Nanobody design against a Bacillaceae DUF2524 protein

The target is a DUF2524 family protein from Bacillaceae, or possibly one domain of it. The site is mostly helical, with hydrophobic side chains lying among charged and polar ones.

Target sequence: MNTNSIAHTLNRVQETIDFALNELMEVKIVRENDPTDYALAQKQLDDLTIELETLIEDSPIEERASLIEAQEKIREVQETMVRGI

Starting nanobody (VHH): QVQLQESGGGLVQAGGSLRLSCAASGTTDDIVITGWYRQAPGKERELVAGIIYSGNTSYADSVKSRFTISRDNAKNTVYLQMNSLKPEDTAVYYCAAWLLRNLRNPYWGQGTQVTVSS

In silico complex, binder last:
């Protein structure tokens, strides 16, 4: 069993947030983007939210703080992708 | 908790160049996007350039190829190099910074005036 599965998931979260921030900047800030990539970023954030819910339930309480923080970061990005900056 | 100070504005003839600086202070670790906006008299504030913490940049069509945004992480400063300036670039230029934990409410600087004469 990979004891670093939390770390791998958090790394994927950070990479997906970077992707989403780039798409957000392109479409919301400078009005240029590939709409397919914007939708892909939204889908990946949705998928990670579900994965984090499972990982939180499967983790000891003392290890949940970073996972919950990751969910909060994703939520902020998702809300901004809908509402705009 | 974040303060932004713009500098580098002034009067310049058409065809000239200016470099604007946006120095950030305070709790700057969470800044993920910095953007430059401008507002000309009687017009709405418009975004001209943005940069994310990983280095990717984007530009409005009206300034593409003439303006360059860049970041010096050691100084917590974002720059806007403005070349081939035109009278229509005349505006107050503002920097804005977005923190990851609240992307809806950026911090704003006070603005710096850029005036391009014919």
């Amino acid at each position: 069993m990979n004891t670093n599965s939390i770390a791998h998931t958090l790394n994927r979260v950070q990479e997906t947030i970077d992707f989403a921030l780039n798409e957000l900047m392109e479409v919301k800030i400078v009005r240029e983007n590939d709409p397919t990539d914007y939708a892909l970023a939204q889908k990946q954030l949705d998928d990670l939210t579900i994965e984090l819910e499972t990982l939180i339930e499967d983790s000891p309480i003392e290890e949940r703080a970073s996972l919950i923080e990751a969910q909060e970061k994703i939520r902020e990005v998702q809300e901004t992708m809908v509402r705009g900056i | 908790q974040v303060q932004l100070q713009e500098s580098g504005g002034g009067l310049v003839q058409a065809g000239g160049s200016l470099r604007l600086s946006c120095a950030a202070s305070g709790t700057t670790d969470d800044i993920v996007i910095t953007g430059w906006y401008r507002q000309a008299p009687g017009k709405e504030r418009e975004l001209v350039a943005g940069i994310i913490y990983s280095g990717n940049t984007s530009y409005a069509d009206s300034v593409k190829s003439r303006f360059t945004i860049s970041r010096d992480n050691a100084k917590n400063t974002v720059y806007l190099q403005m070349n081939s300036l035109k009278p229509e670039d005349t505006a107050v230029y503002y920097c804005a910074a977005w923190l990851l934990r609240n992307l809806r409410n950026p911090y704003w600087g006070q603005g710096t005036q850029v005036t391009v004469s014919s």

Numbering runs sequentially along each chain and follows no antibody scheme. All structures and outcomes are computed, and none has been confirmed by experiment.

At the start, the binder's CDR1 and CDR2 sit around target L21 and M25, framework L47 meets target I29, and CDR3 covers target residues from K73 to I85. Each trial mutates the incumbent, meaning the best binder so far.

Trial 1 makes I52→L and S54→T in CDR2. I52 rests on target L21 and M25, while S54 has no steady partner. The predicted verdict is a gain, and both mutations are kept. L52 adds target N22, T54 reaches target D18, and binder R101 forms a salt bridge with target E72. Fuller coverage of the helix may help, though neither mutation can be credited alone.

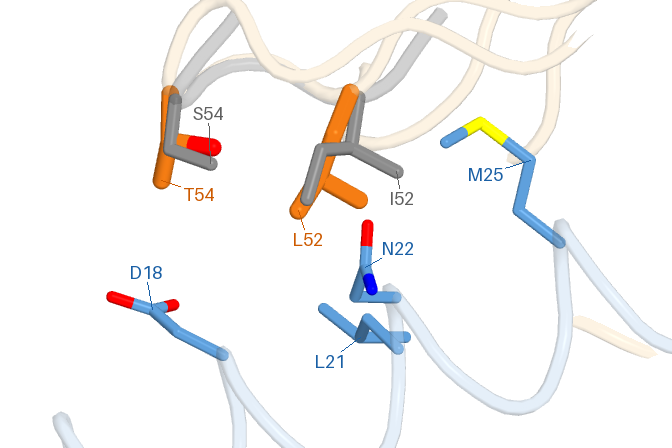
I52→L and S54→T, with old side chains gray, new ones orange, and target D18, L21, N22 and M25 blue. The close-ups each come from a single predicted structure, whose polar contacts are dashed; the text counts only contacts that most of the models share.

Trial 2 makes R104→D in CDR3, where the arginine pairs with target E79 but lies against the like-charged R83. According to the prediction, the binder holds the target about equally well, so the incumbent stays. D104 forms a salt bridge with target R83, while binder L103 loses target E76. The gains and losses plausibly cancel.

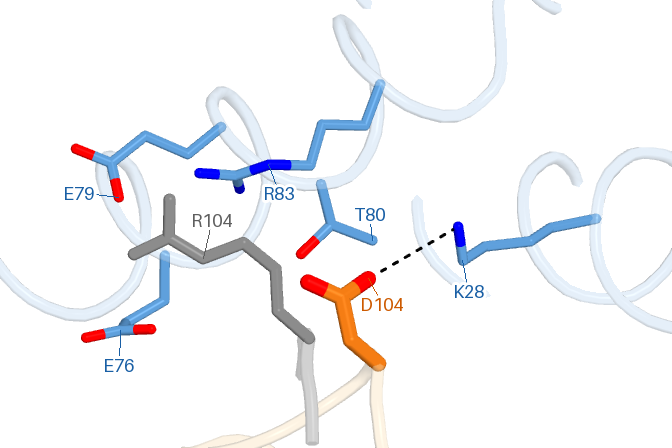
R104→D with target K28, E76, E79, T80 and R83.

Trial 3 combines L100→I and R104→G in CDR3. L100 touches target K73, and R104 still faces target E79 and R83. After these mutations the binder likely binds tighter in the model, and both carry forward. I100 keeps the K73 contact, G104 only grazes target E76 and T80, and binder R101 loses its bridge to E72. Relief of charge repulsion or a better fit at 100 could be responsible.

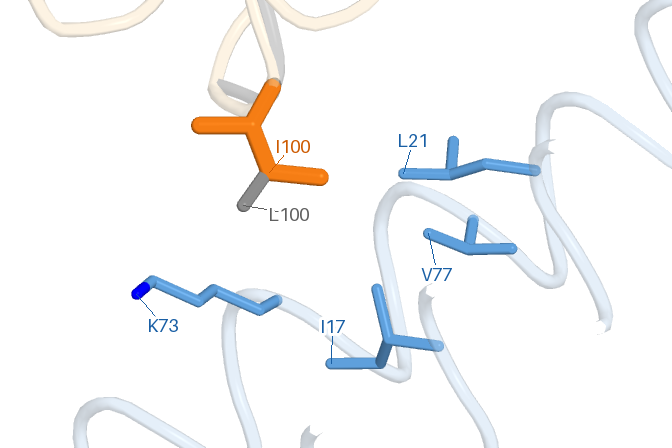
L100→I with target I17, L21, K73 and V77.

Trial 4 makes W98→Y in CDR3, replacing a ring that lies against target I29 and I85. One would expect the variant to bind more tightly, and it becomes the incumbent. Y98 retains only I85. The smaller ring may fit more easily, but the contacts do not explain the gain.

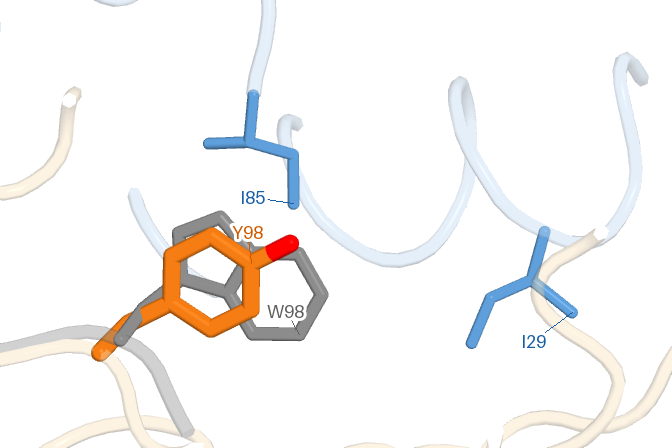
W98→Y with target I29 and I85.

Trial 5 pairs V32→F in CDR1 with L52→Q. Both old residues touch target L21, and L52 also meets N22 and M25. The pair is predicted to weaken binding greatly and is dropped. No reliable bound arrangement emerges. Crowding by phenylalanine or a polar amide on a hydrophobic patch could be the cause.

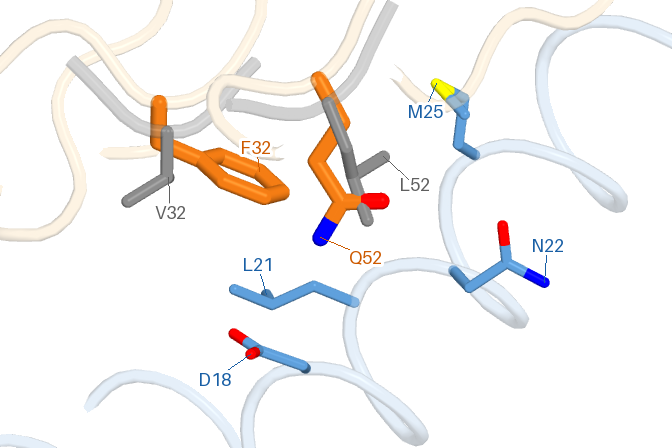
V32→F and L52→Q with target D18, L21, N22 and M25.

Trial 6 makes L103→I and G104→P in CDR3. L103 nestles among target L21, E76, V77 and T80, with a backbone hydrogen bond to E76, while G104 hardly engages. The computed verdict is a loss. The binder shifts, placing I103 against target L24, K28, I29 and T80 and taking I100 off target K73. Proline and the β-branched isoleucine both restrict the backbone, so either might reshape the loop.

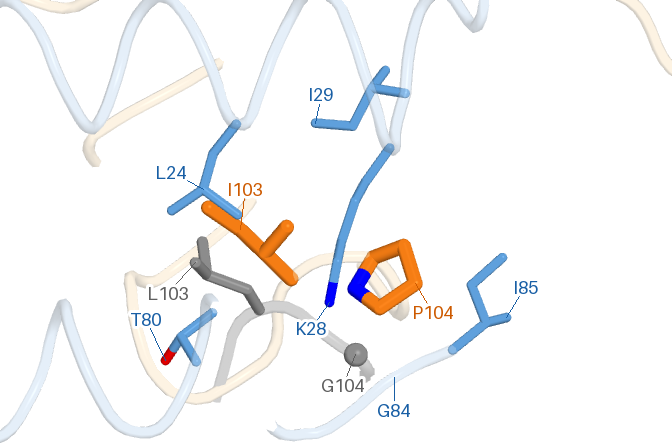
L103→I and G104→P near target L24, K28, I29 and T80, with the old binder overlaid on the new pose.

Trial 7 makes L52→S, changing the side chain that spans target L21, N22 and M25. According to the prediction, the binder becomes far worse at holding the target. Serine reaches only M25, and neighboring binder Y53 loses its hold on target D18. Leucine's bulk probably both covers the patch and steadies CDR2.

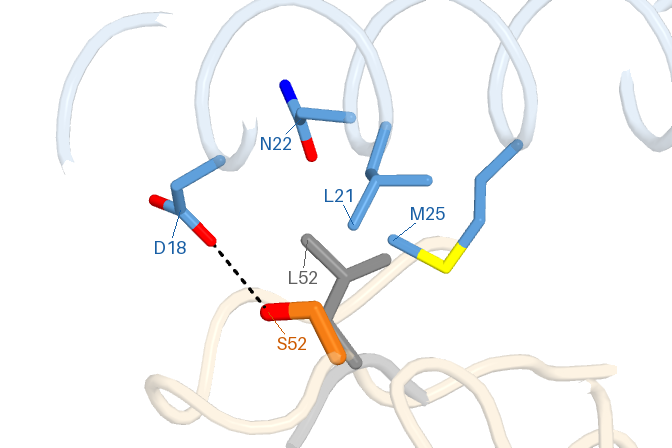
L52→S with target D18, L21, N22 and M25.

Trial 8 makes Y53→P and T54→P in CDR2. Y53 hydrogen bonds to target Q14 and D18, and both residues lean on D18. After the change, predicted binding is about as before, and the incumbent stays. P53 touches target D18 and L21 and makes a backbone hydrogen bond to N22, while P54 only skims D18. These contacts and others gained elsewhere may offset the lost tyrosine bonds.

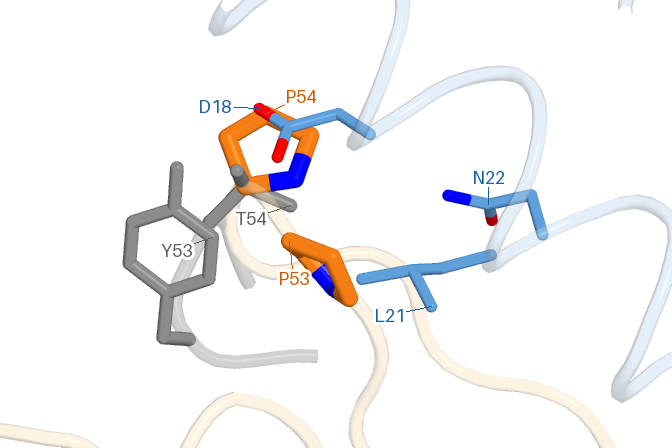
Y53→P and T54→P near target D18, L21 and N22, with the old binder overlaid on the new pose.

Trial 9 makes L103→A, at the leucine seated among target L21, E76, V77 and T80. One would expect this variant to bind more weakly than the incumbent. Alanine touches only target R83, and binder R101 loses a salt bridge to target E69. A methyl group seems too short to span the surface that leucine covers.

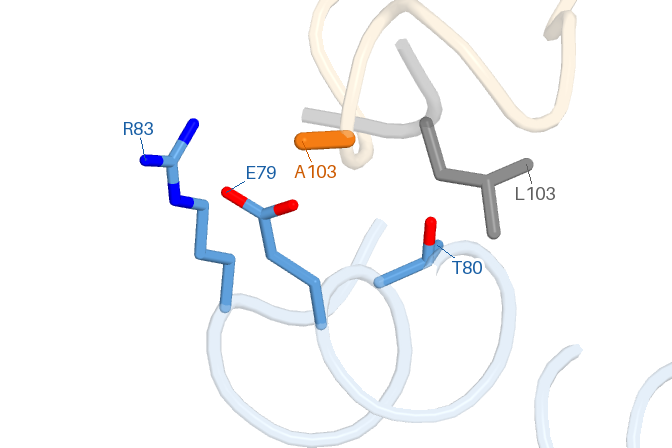
L103→A near target E79, T80 and R83, with the old binder overlaid on the new pose.

Trial 10 combines Y53→Q with L103→I. The tyrosine bonds to target Q14 and D18, and the leucine links target L21 with E76, V77 and T80. The combination is predicted to weaken binding sharply. Q53 finds no steady partner, and I103 loses L21 while keeping its other contacts. Both losses may contribute, but their shares are unknown.

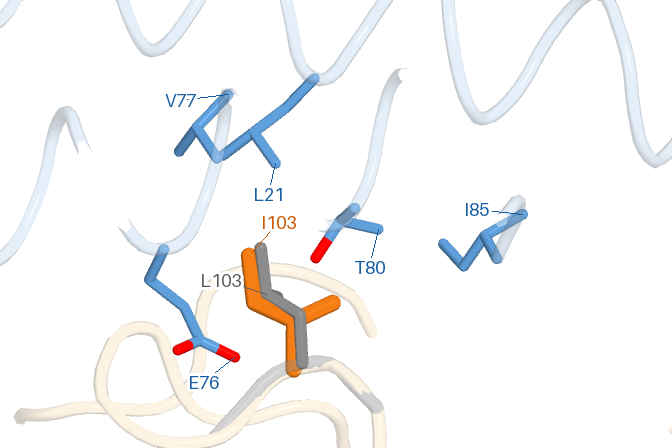
L103→I with target L21, E76, V77, T80 and I85.

Trial 11 makes L52→E, again over target L21, N22 and M25. The predicted verdict is a loss. Glutamate keeps N22 and M25 but gives up L21, and binder N56 loses its hydrogen bond to target N22. A carboxylate probably suits this patch poorly, although the longer chain may explain why it costs less than serine.

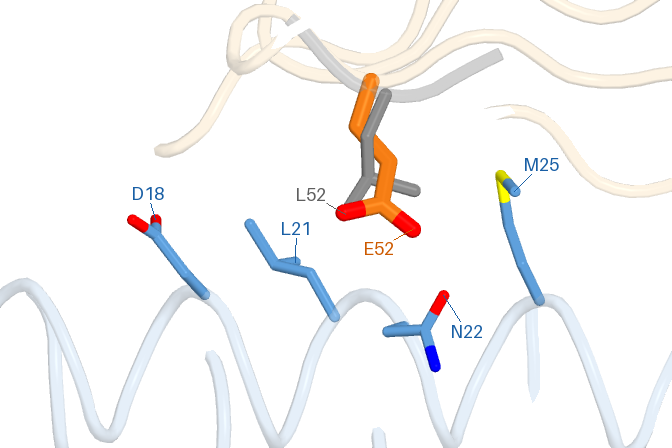
L52→E with target D18, L21, N22 and M25.

Trial 12 makes G50→Y in CDR2 and I100→F. G50 scarcely reaches target M25 and I29, while I100 touches target K73. According to the prediction, the binder holds the target less well. Yet Y50 hydrogen bonds to target N22 and E26, and F100 spreads over target I17, K73, E76 and V77. Binder L52 loses target M25, suggesting that the added bulk disturbs existing packing.

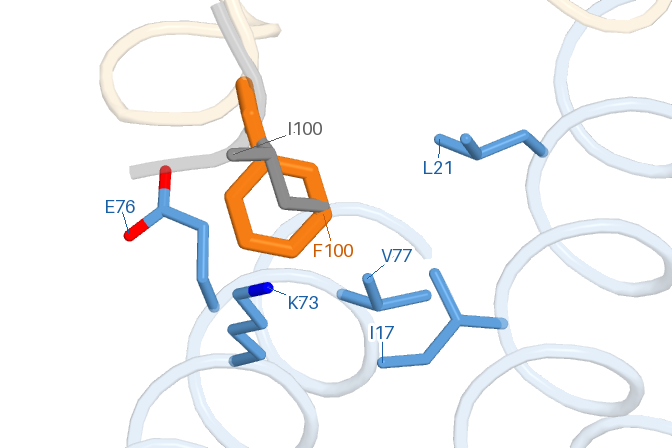
I100→F with target I17, L21, K73, E76 and V77.

Trial 13 makes I100→V, at the same contact with target K73. After this mutation the modelled binder likely binds more loosely. Valine still touches K73, while binder R101 parts from target E69. The shorter side chain may fill the space less well, but the contacts offer no firm explanation.

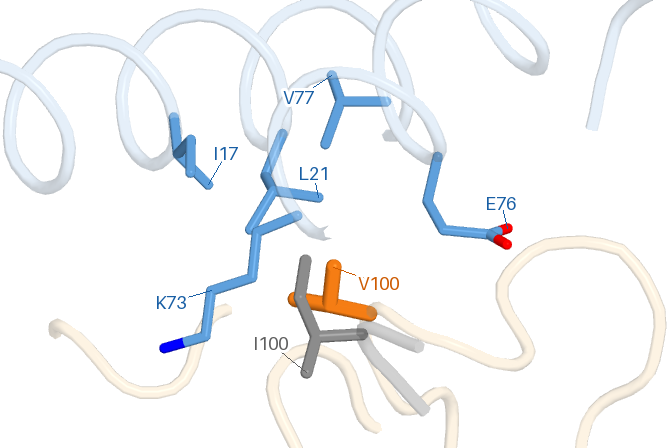
I100→V with target I17, L21, K73, E76 and V77.

Trial 14 makes R101→L in CDR3. The arginine forms a salt bridge with target E69 and sits near the positive K73. One would expect the variant to bind more tightly, and it becomes the incumbent. L101 lies along target E72 and K73, and framework Y37 gains target K28. Removing repulsion and packing against the carbon stems of charged residues apparently outweigh the salt bridge.

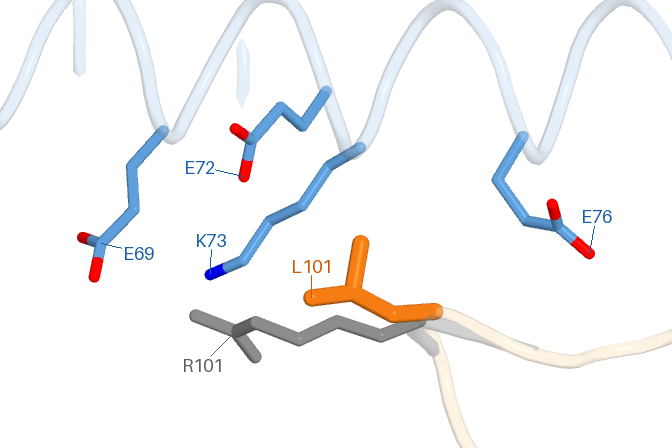
R101→L with target E69, E72, K73 and E76.

Trial 15 makes L101→H, where leucine touches target E72 and K73. The mutation is predicted to weaken binding. Histidine retains only K73, perhaps because its flat, polar ring follows those stems less closely.

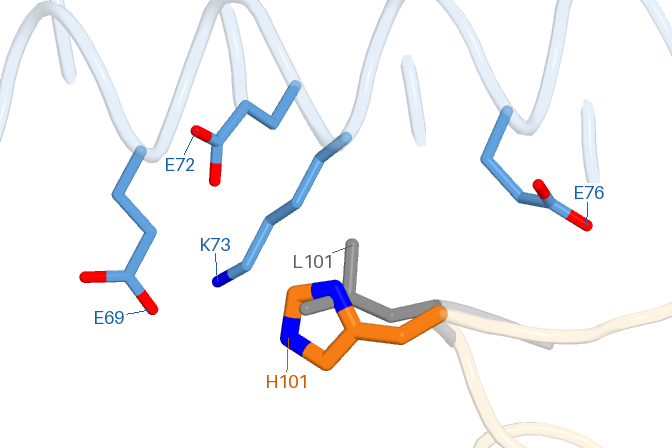
L101→H with target E69, E72, K73 and E76.

Trial 16 makes L52→F and L103→K, replacing leucines that both touch target L21. The computed verdict is a large loss, and the binder cannot be placed with confidence. A bulky ring at 52 or a buried charge at 103 might disrupt the hydrophobic center.

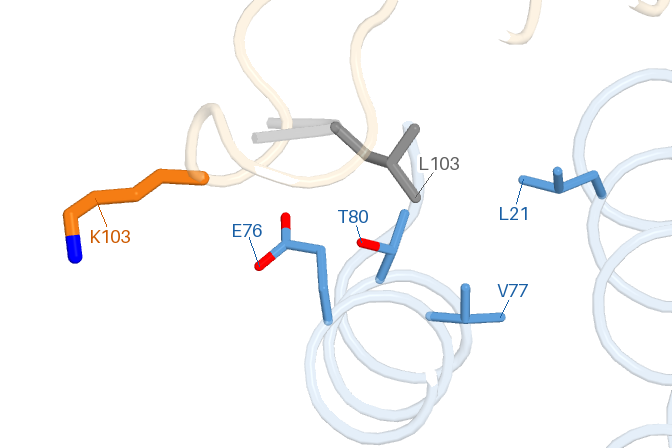
L103→K near target L21, E76, V77 and T80, with the variant overlaid on the earlier design's pose.

The best design comes from trial 14 and carries I52→L, S54→T, W98→Y, L100→I, R101→L and R104→G. It is predicted to be far better than the start, with a confidently modelled interface.

Final sequence: QVQLQESGGGLVQAGGSLRLSCAASGTTDDIVITGWYRQAPGKERELVAGILYTGNTSYADSVKSRFTISRDNAKNTVYLQMNSLKPEDTAVYYCAAYLILNLGNPYWGQGTQVTVSS

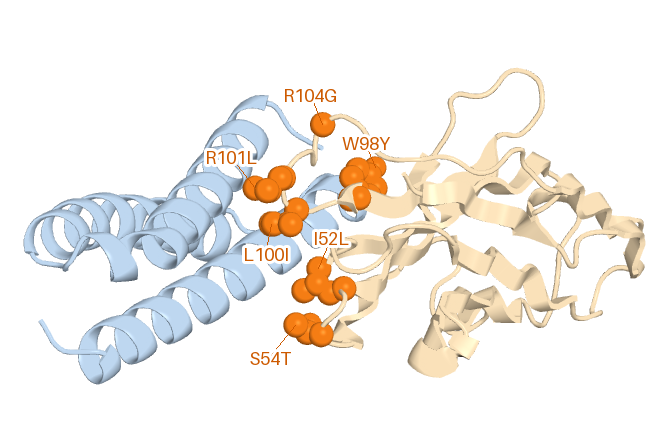
The final complex, with the target pale blue, the binder pale orange and mutated side chains as orange spheres.

For this target, the predictions favor medium-sized aliphatic side chains. Binder L52 and L103 converge on target L21, with L52 extending to M25 and L103 to V77 and T80. Along target K73, isoleucine is preferred to valine at binder position 100, and leucine to arginine or histidine at 101. Tyrosine is preferred to tryptophan at 98, beside target I85. Binder Y53 and T54 serve the polar edge around target D18, although a proline pair does about as well. Position 104 appears to need no charge, and glycine is accommodated there.

The predictions argue against small or acidic residues at 52 and against shortening 100 or 103. Extra aromatic bulk at 32, 50, 52 or 100, isoleucine or lysine at 103, and proline at 104 also deserve caution, though each was tried only alongside another mutation.